# Antibody mutations at the surface of Clostridium Veg protein

Target, Veg protein from Clostridium: MEKNATIASIKKYLEGHIGEKVTLKANGGRKKIFVDSGVLEGVYPSIFVVRLETGAQRTVTYSYSDILTKTVQLYFGG

Starting antibody Fv, with heavy (HC) and light (LC) chains each numbered sequentially: VH: EVKLQESGPSLVKPSQTLSLTCSVTGDSITSHRWSWIRQFPGNRLEYMGFVRATGTVSYNPSLKSRISITRDTSKNQYYLDLNSVTTEDTAVYYCANTMYGYWGQGTTVTVSS VL: DIELTQSPATLSVTPGNSVSISCRASQSVSPFGLPEQLFWYQQKSHESPRLLIKYASILESGIPSRFSGSGSGTDFTLSINSVETEDLAVYFCQQGVSEPLTFGGGTKLEIK

A model of the two together, with the target as the first chain:
């Protein structure tokens, strides 16, 4: 119940940023930290999608729980 | 580099509509949210509203019935209309993206008979 | 609305000394798991605001390292170590989490 309200709040926050440039910091496991730039491409019921600027137009997908646990952190504005 | 420039009248009579334009160069206006912010005499800053990358808007409730923010993606411009102005709307008006620290120079608008 | 209360309203400092400016939010500016949506701006006379600190503690590129930010939740601090005469300005905090977005009332830093 509380977790669902929190996830809904995260989703609503991200919906307001669709199409914006974002810096993504992701914990890939023990000692692995990925930092990349991209665009918040979409926000969906269970996941959100970021398109990376690496030139390959690769997309990555995360759950809102990944935000909650700080497995991924998003920084808008650079 | 990203640059923002406000344009519009510096003097508006009470009850009229204040209309301002922000011209953006160096990036697409569909890549960010873009804001109008005003600064009153005495330094107080008020976030008036913004247009999102998707084209939807968010307005400060204190201005809700009087404010309109629109954009023209082909001109890379966005606009402020503030209806029914009074002398209390006298301020410096900025176009901005506060998360990137992008601000125009600001334009002083005086509302006076 | 999230109210941001800055203190003090005015500071007067001798160059070389350090100062701290407080910003207190009426509600948390950290949407669960997202970075603190708290920003610090400097505004010199007749200029547009200049971004100093992003997300409570991240120094904006090009800003001198004597500026720093700290805090979480509702209580935030801007620190200026070894104040210089060019730091004469009004300083504002700004929250980016809850609409309408809001600014603090400002803190005027005066140089003796």
């Amino acid at each position: 119940m509380e977790k669902n309200a929190t996830i809904a709040s995260i989703k609503k926050y991200l919906e307001g940023h669709i199409g914006e440039k974002v810096t993504l910091k992701a914990n890939g496991g023990r000692k692995k930290i990925f930092v990349d730039s991209g665009v918040l491409e979409g926000v969906y019921p269970s996941i959100f999608v970021v398109r990376l600027e690496t030139g390959a137009q690769r997309t990555v997908t995360y759950s809102y729980s990944d935000i909650l646990t700080k497995t991924v952190q998003l920084y808008f504005g650079g | 580099e990203v640059k923002l420039q406000e344009s519009g009248p510096s003097l508006v009579k009470p009850s009229q509509t204040l209309s301002l334009t922000c011209s953006v160069t160096g990036d697409s206006i569909t890549s960010h949210r873009w804001s109008w912010i005003r600064q009153f005499p005495g330094n107080r800053l008020e976030y008036m509203g913004f247009v999102r990358a998707t084209g939807t808007v968010s307005y400060n409730p204190s201005l809700k019935s009087r404010i309109s923010i629109t954009r023209d993606t082909s001109k890379n411009q966005y606009y402020l209309d503030l209806n029914s102005v009074t002398t209390e709307d006298t301020a410096v008006y900025y176009c901005a993206n506060t998360m990137y620290g992008y601000w125009g120079q600001g334009t002083t608008v005086t509302v006076s008979s | 609305d999230i109210e941001l209360t800055q203190s003090p309203a005015t500071l007067s400092v001798t160059p070389g000394n350090s100062v701290s400016i407080s910003c207190r939010a009426s509600q948390s500016v950290s949407p669960f798991g997202l970075p603190e949506q708290l920003f610090w701006y400097q505004q010199k006379s007749h200029e547009s605001p200049r971004l100093l600190i992003k997300y409570a503690s991240i120094l904006e590129s090009g800003i001198p390292s004597r500026f720093s930010g700290s805090g979480s939740g509702t209580d935030f601090t801007l620190s200026i170590n070894s104040v210089e005469t060019e730091d004469l300005a009004v300083y504002f905090c700004q929250q980016g989490v809850s609409e309408p977005l809001t600014f603090g009332g400002g803190t005027k830093l005066e140089i003796k």

Every structure and effect on binding described here came from computation, not experiment.

## LC P31L

LC P31L, in CDR-L1, left predicted affinity essentially unchanged. Proline had made no steady contact, whereas leucine reached Tyr13 on a target helix. The added nonpolar contact brought no clear benefit, and the starting design remained the current lead.

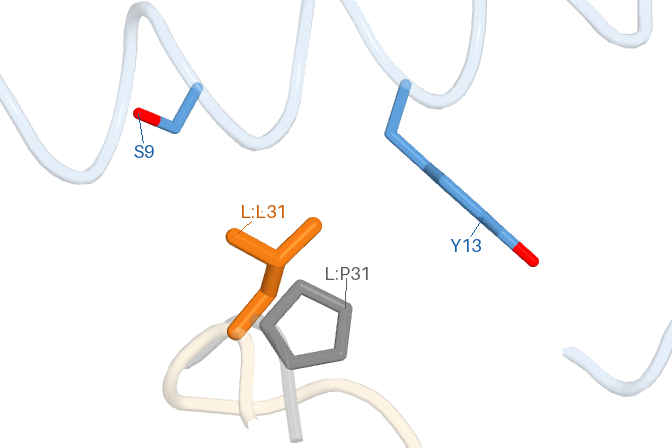
LC P31L near target Ser9 and Tyr13, with the old side chain gray, the new one orange and target residues blue. The close-ups each come from a single predicted structure, whose polar contacts are dashed; the text goes by what most predictions agree on, which may be fewer bonds.

## HC R52I

The predicted effect of HC R52I, in CDR-H2, was neutral. Isoleucine lay against target Gly16 as arginine had, suggesting that this contact needed no charge. Elsewhere, HC His32 gained a backbone hydrogen bond with target Gly19, while HC Asp27 lost its salt bridge to target Lys21. The mutation was not kept.

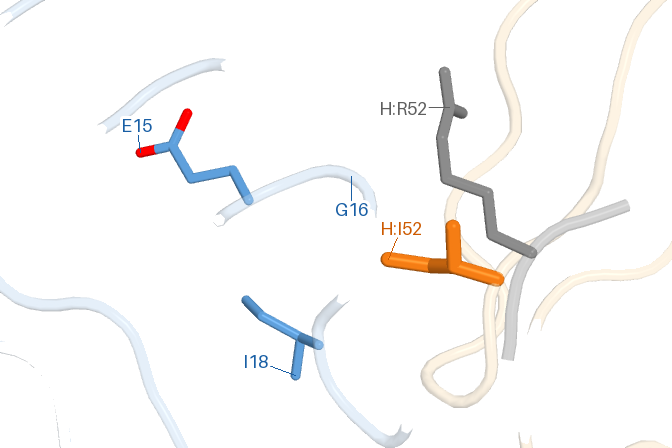
HC R52I beside target Glu15, Gly16 and Ile18.

## HC R33S and LC Y55R

Combining HC R33S with LC Y55R decreased predicted affinity. In CDR-H1, Arg33 had formed a salt bridge with target Glu20 and hydrogen bonds to His17 and the Gly16 backbone. Serine managed only a hydrogen bond to Glu20.

In CDR-L2, Arg55 preserved the tyrosine's contacts with target Tyr75 and the Phe76 backbone and added a hydrogen bond to the Gly78 backbone, although LC Ile58 left Tyr75. Loss of the HC Arg33 network was a plausible cause, but the mutations were not separated. Both were discarded.

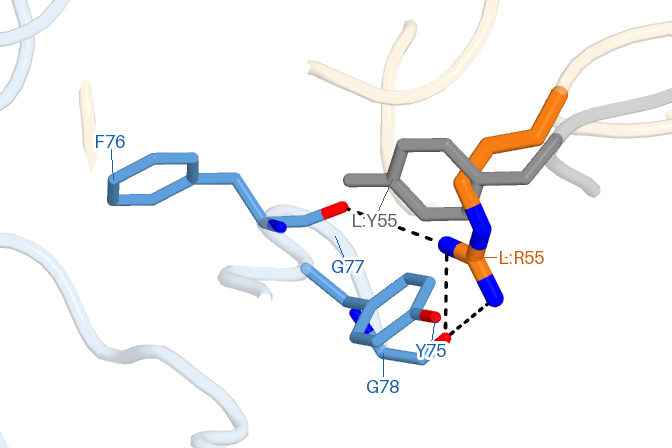
LC Y55R with target Tyr75, Phe76, Gly77 and Gly78.

## HC R33T and HC R52Y

For HC R33T with HC R52Y, the predicted effect was strongly negative. The variant could not be placed reliably on the target, so its contacts could not be read. Threonine lacks the reach and charge that HC Arg33 had used, though the bulky ring at HC position 52 may also have interfered. The current lead stood.

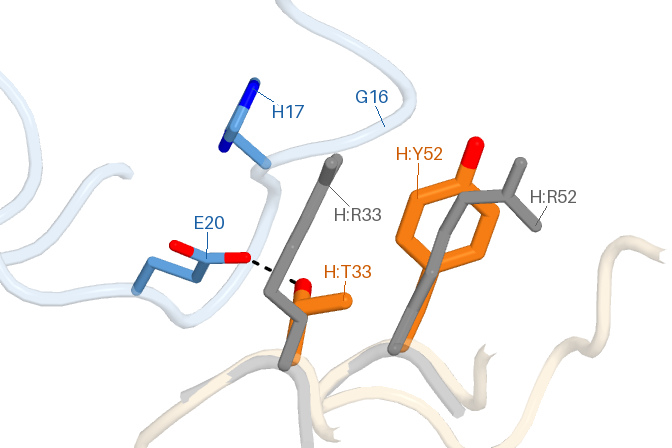
HC R33T and HC R52Y with target Gly16, His17 and Glu20.

## LC P35G and LC G96Y

Predicted affinity fell with LC P35G and LC G96Y. In CDR-L3, tyrosine reached target His17, where glycine had only grazed Tyr13. In CDR-L1, however, removing the proline ring ended its contact with target Tyr75, and LC Ile58 lost that partner too. The new contact may not have compensated for uncovering Tyr75, and the pair was dropped.

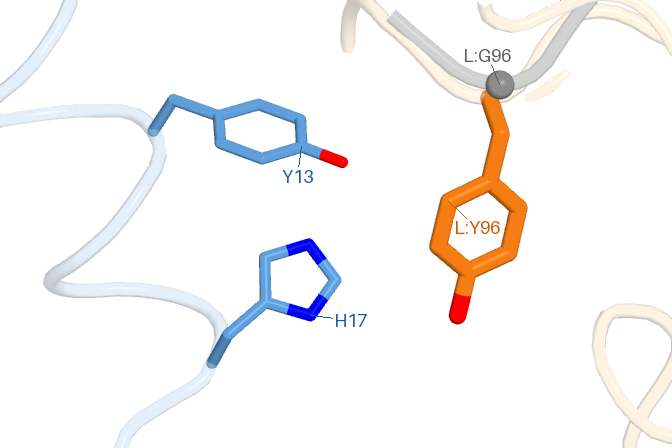
LC G96Y near target Tyr13 and His17.

## LC F32L

LC F32L made no appreciable difference to predicted affinity. Phenylalanine in CDR-L1 had rested on target Thr6, and leucine settled against Leu68 instead. One nonpolar contact apparently substituted for another, and the mutation was not adopted.

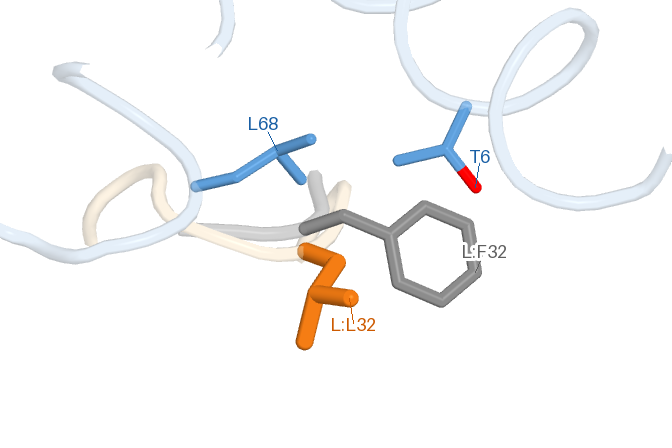
LC F32L with target Thr6 and Leu68.

## HC S31R

With HC S31R, in CDR-H1, predicted affinity held steady. Serine had only brushed target residues Gly19 to Lys21. Arginine formed a salt bridge with target Glu53, lay along Lys21 and shared a backbone hydrogen bond with it. It also brought its positive charge close to that lysine, which may have offset the gains. Serine was retained.

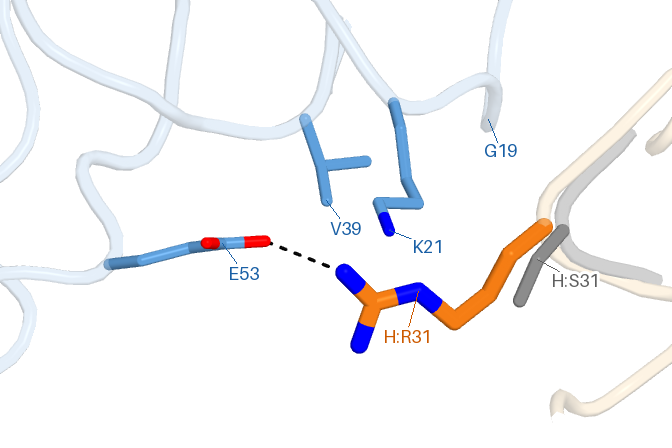
HC S31R among target Gly19, Lys21, Val39 and Glu53.

## LC F32K

LC F32K increased predicted affinity. Lysine exchanged the phenylalanine's contact with target Thr6 for one with Leu68, and neighboring LC Pro31 came to rest on target Ile10. Leucine had also reached Leu68 without benefit, so that contact did not explain the gain. The loop may have seated better without a large hydrophobic residue here. This variant became the current lead.

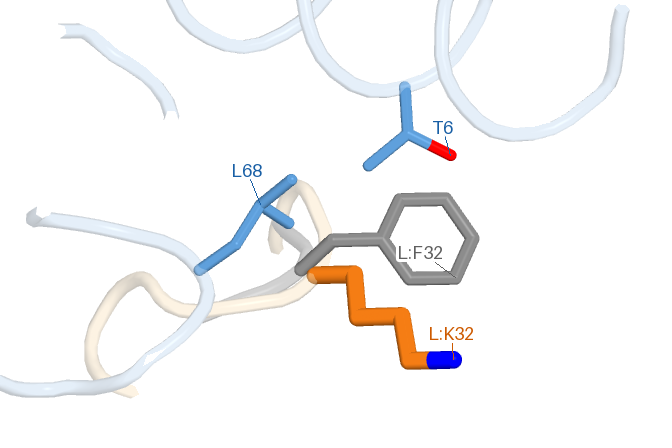
LC F32K with target Thr6 and Leu68.

## HC V57T and LC G96S

Together, HC V57T and LC G96S had a neutral predicted effect. Neither valine nor threonine at this CDR-H2 position engaged the target steadily, and serine in CDR-L3 skimmed target Tyr13 much as glycine had. LC Pro31 lost contact with target Ser9 and Ile10 at no evident cost, casting doubt on the importance of those contacts. Neither mutation was carried forward.

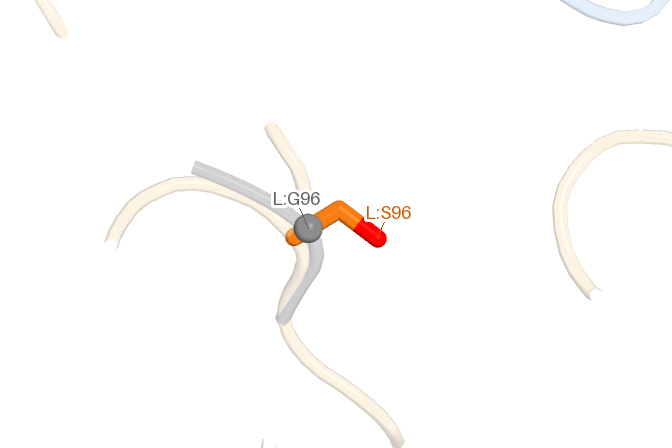
LC G96S, with no target residue near enough to be drawn.

## LC P31L and LC Q37A

The predicted effect of pairing LC P31L with LC Q37A, both in CDR-L1, was positive. Proline had touched target Ser9 and Ile10, whereas leucine covered Ser9 and Tyr13. Alanine gave up the glutamine's hydrogen bond and close packing with Tyr13, and LC Pro35 gained contact with target Leu74.

Shortening the glutamine may have let leucine fit better against the tyrosine ring. P31L alone had been neutral, but that was before F32K, so neither mutation could be credited separately. Both entered the current lead.

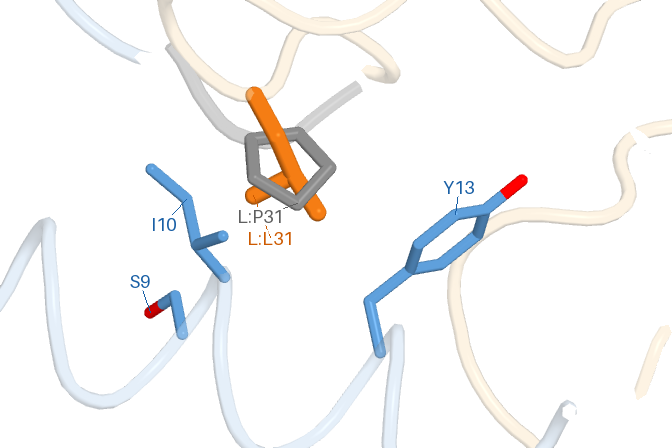
LC P31L against target Ser9, Ile10 and Tyr13.

## HC R52Q and LC P35I

Predicted affinity dropped sharply with HC R52Q and LC P35I. Glutamine kept the arginine's contact with target Gly16 and added a hydrogen bond to the Glu15 backbone. Isoleucine held target Tyr75 but lost the proline's contact with Leu74. LC Ile58 also left Tyr75, and LC Val97 left target Tyr13.

Both variants lacking LC Pro35 had thus loosened the packing around Tyr75, suggesting that its rigid ring shaped the loop, though each carried a second mutation. The pair was rejected.

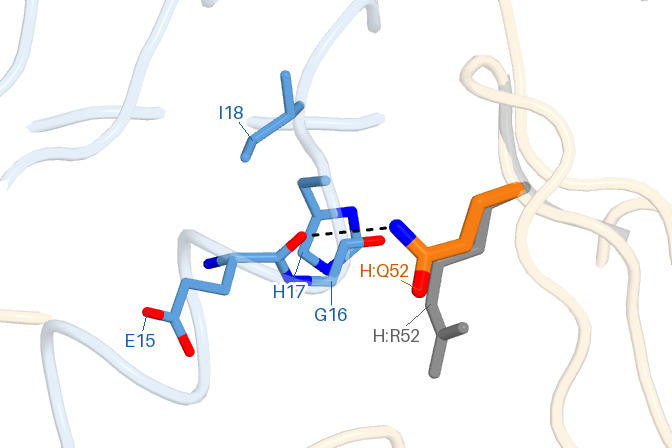
HC R52Q beside target Glu15, Gly16, His17 and Ile18.

## HC Y100S and LC K32G

HC Y100S with LC K32G raised predicted affinity. In CDR-H3, tyrosine had lain across Gly77 and Gly78 at the target's C-terminus. Serine stayed against Gly77 and hydrogen-bonded to its backbone, a natural match for a residue with no side chain. Glycine in CDR-L1 gave up the lysine's packing on target Leu68, again suggesting that this contact was dispensable.

Elsewhere, HC Ser31 gained a backbone hydrogen bond with target Lys21 and HC His32 packed against it, while LC Lys54 lost a hydrogen bond to the target Gly78 backbone. Smaller side chains may have allowed closer seating, but their separate contributions were unknown. The variant became the current lead.

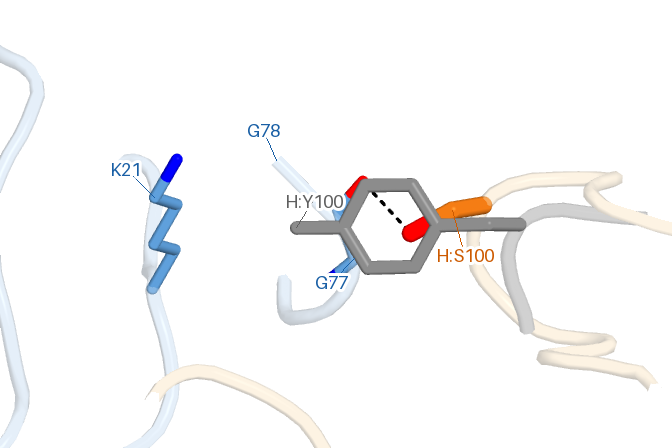
HC Y100S with target Lys21, Gly77 and Gly78.

## HC R52N and LC Y55M

A large decrease in predicted affinity followed HC R52N with LC Y55M. The short asparagine made only glancing contact around target Gly16. Methionine kept neither the tyrosine's packing on target Tyr75 nor its hydrogen bond to the Phe76 backbone.

LC Gly33 gained backbone hydrogen bonds with target Ile67 and Leu74, but HC Asp27, Ser31 and His32 all released target Lys21. The antibody appeared to have shifted after losing support on both chains, and the current lead was kept.

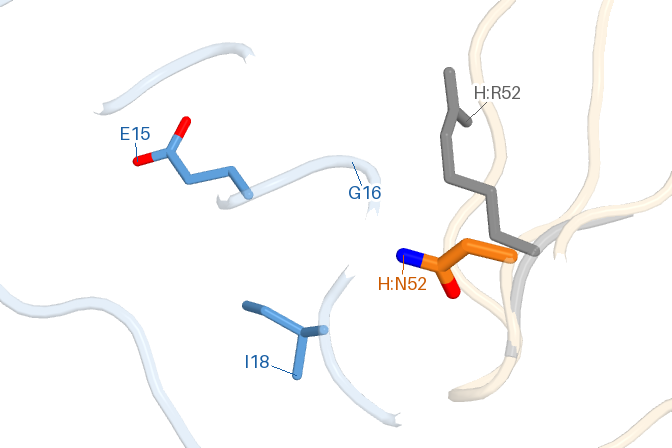
HC R52N near target Glu15, Gly16 and Ile18.

## HC T54I and HC M99F

Predicted affinity was about the same with HC T54I and HC M99F. Isoleucine in CDR-H2 took over the threonine's contact with target Ile18, and phenylalanine in CDR-H3 met target His17 and Phe76 as methionine had. These sites seemed to accept larger nonpolar groups without rewarding them. Neither mutation was retained.

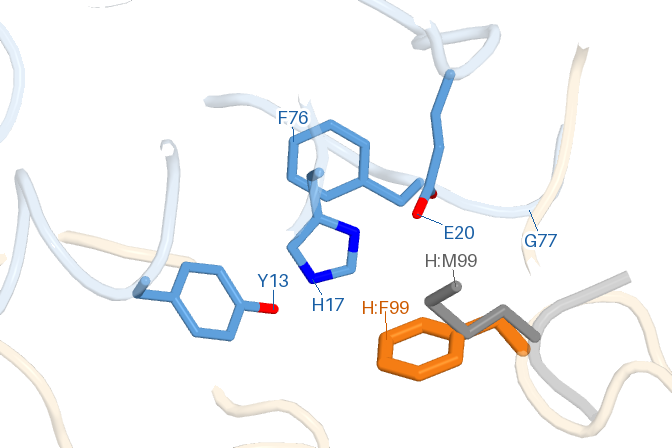
HC M99F among target Tyr13, His17, Glu20, Phe76 and Gly77.

## HC R52Q and LC Y55Q

HC R52Q with LC Y55Q had a negative predicted effect. HC Gln52 again touched target Gly16 and hydrogen-bonded to the Glu15 backbone. LC Gln55 scarcely reached target Tyr75 and lost the hydrogen bond to the Phe76 backbone.

As with Y55M, LC Gly33 gained backbone bonds while the HC contacts with target Lys21 disappeared. The recurrence suggested that LC Tyr55 helped set the antibody's orientation, although HC position 52 had changed in both variants. The current lead was unchanged.

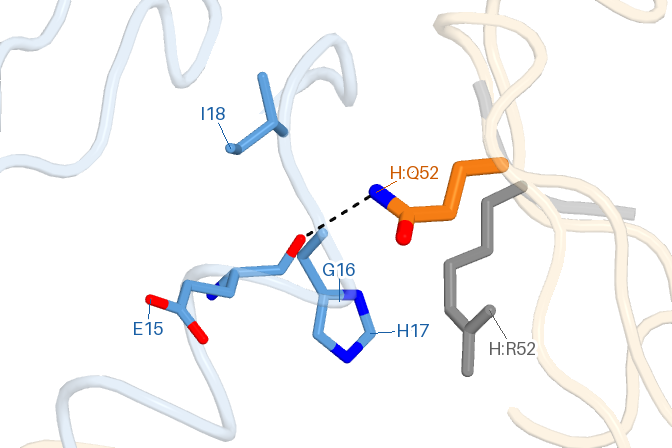
HC R52Q with target Glu15, Gly16, His17 and Ile18.

## What the predictions favored

The best design carried HC Y100S and LC P31L, F32G (by way of lysine) and Q37A. Its predicted affinity was far above that of the start, and its interface was modelled with confidence.

Its sequence: VH: EVKLQESGPSLVKPSQTLSLTCSVTGDSITSHRWSWIRQFPGNRLEYMGFVRATGTVSYNPSLKSRISITRDTSKNQYYLDLNSVTTEDTAVYYCANTMSGYWGQGTTVTVSS VL: DIELTQSPATLSVTPGNSVSISCRASQSVSLGGLPEALFWYQQKSHESPRLLIKYASILESGIPSRFSGSGSGTDFTLSINSVETEDLAVYFCQQGVSEPLTFGGGTKLEIK

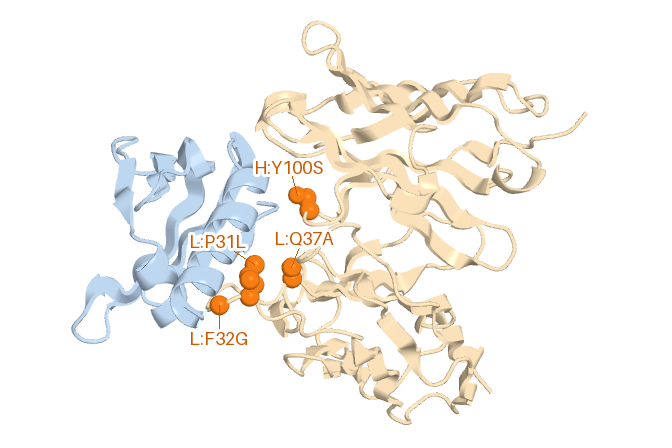
The final complex, with the target pale blue, the antibody pale orange and side chains that differ from the start as orange spheres.

On the HC, the predictions favored a long, positive Arg33 bridging target Gly16, His17 and Glu20, with Asp27, Ser31 and His32 holding target Lys21. Arginine or isoleucine at HC position 52 covered target Gly16, and methionine or phenylalanine at HC position 99 suited target His17 and Phe76.

On the LC, they favored nonpolar Leu31 and Leu34 around target Tyr13, and rigid Pro35, aromatic Tyr55 and Ile58 around target Tyr75. The gains in predicted affinity came in variants that shed bulky residues, ending with glycine at LC position 32, alanine at LC position 37 and a small hydrogen-bonding serine at HC position 100.

The changes to avoid were shortening HC Arg33 and replacing LC Pro35 or LC Tyr55. Every such variant lowered predicted affinity, though always alongside another mutation. Extra bulk or an added salt bridge did not by itself assure a predicted gain.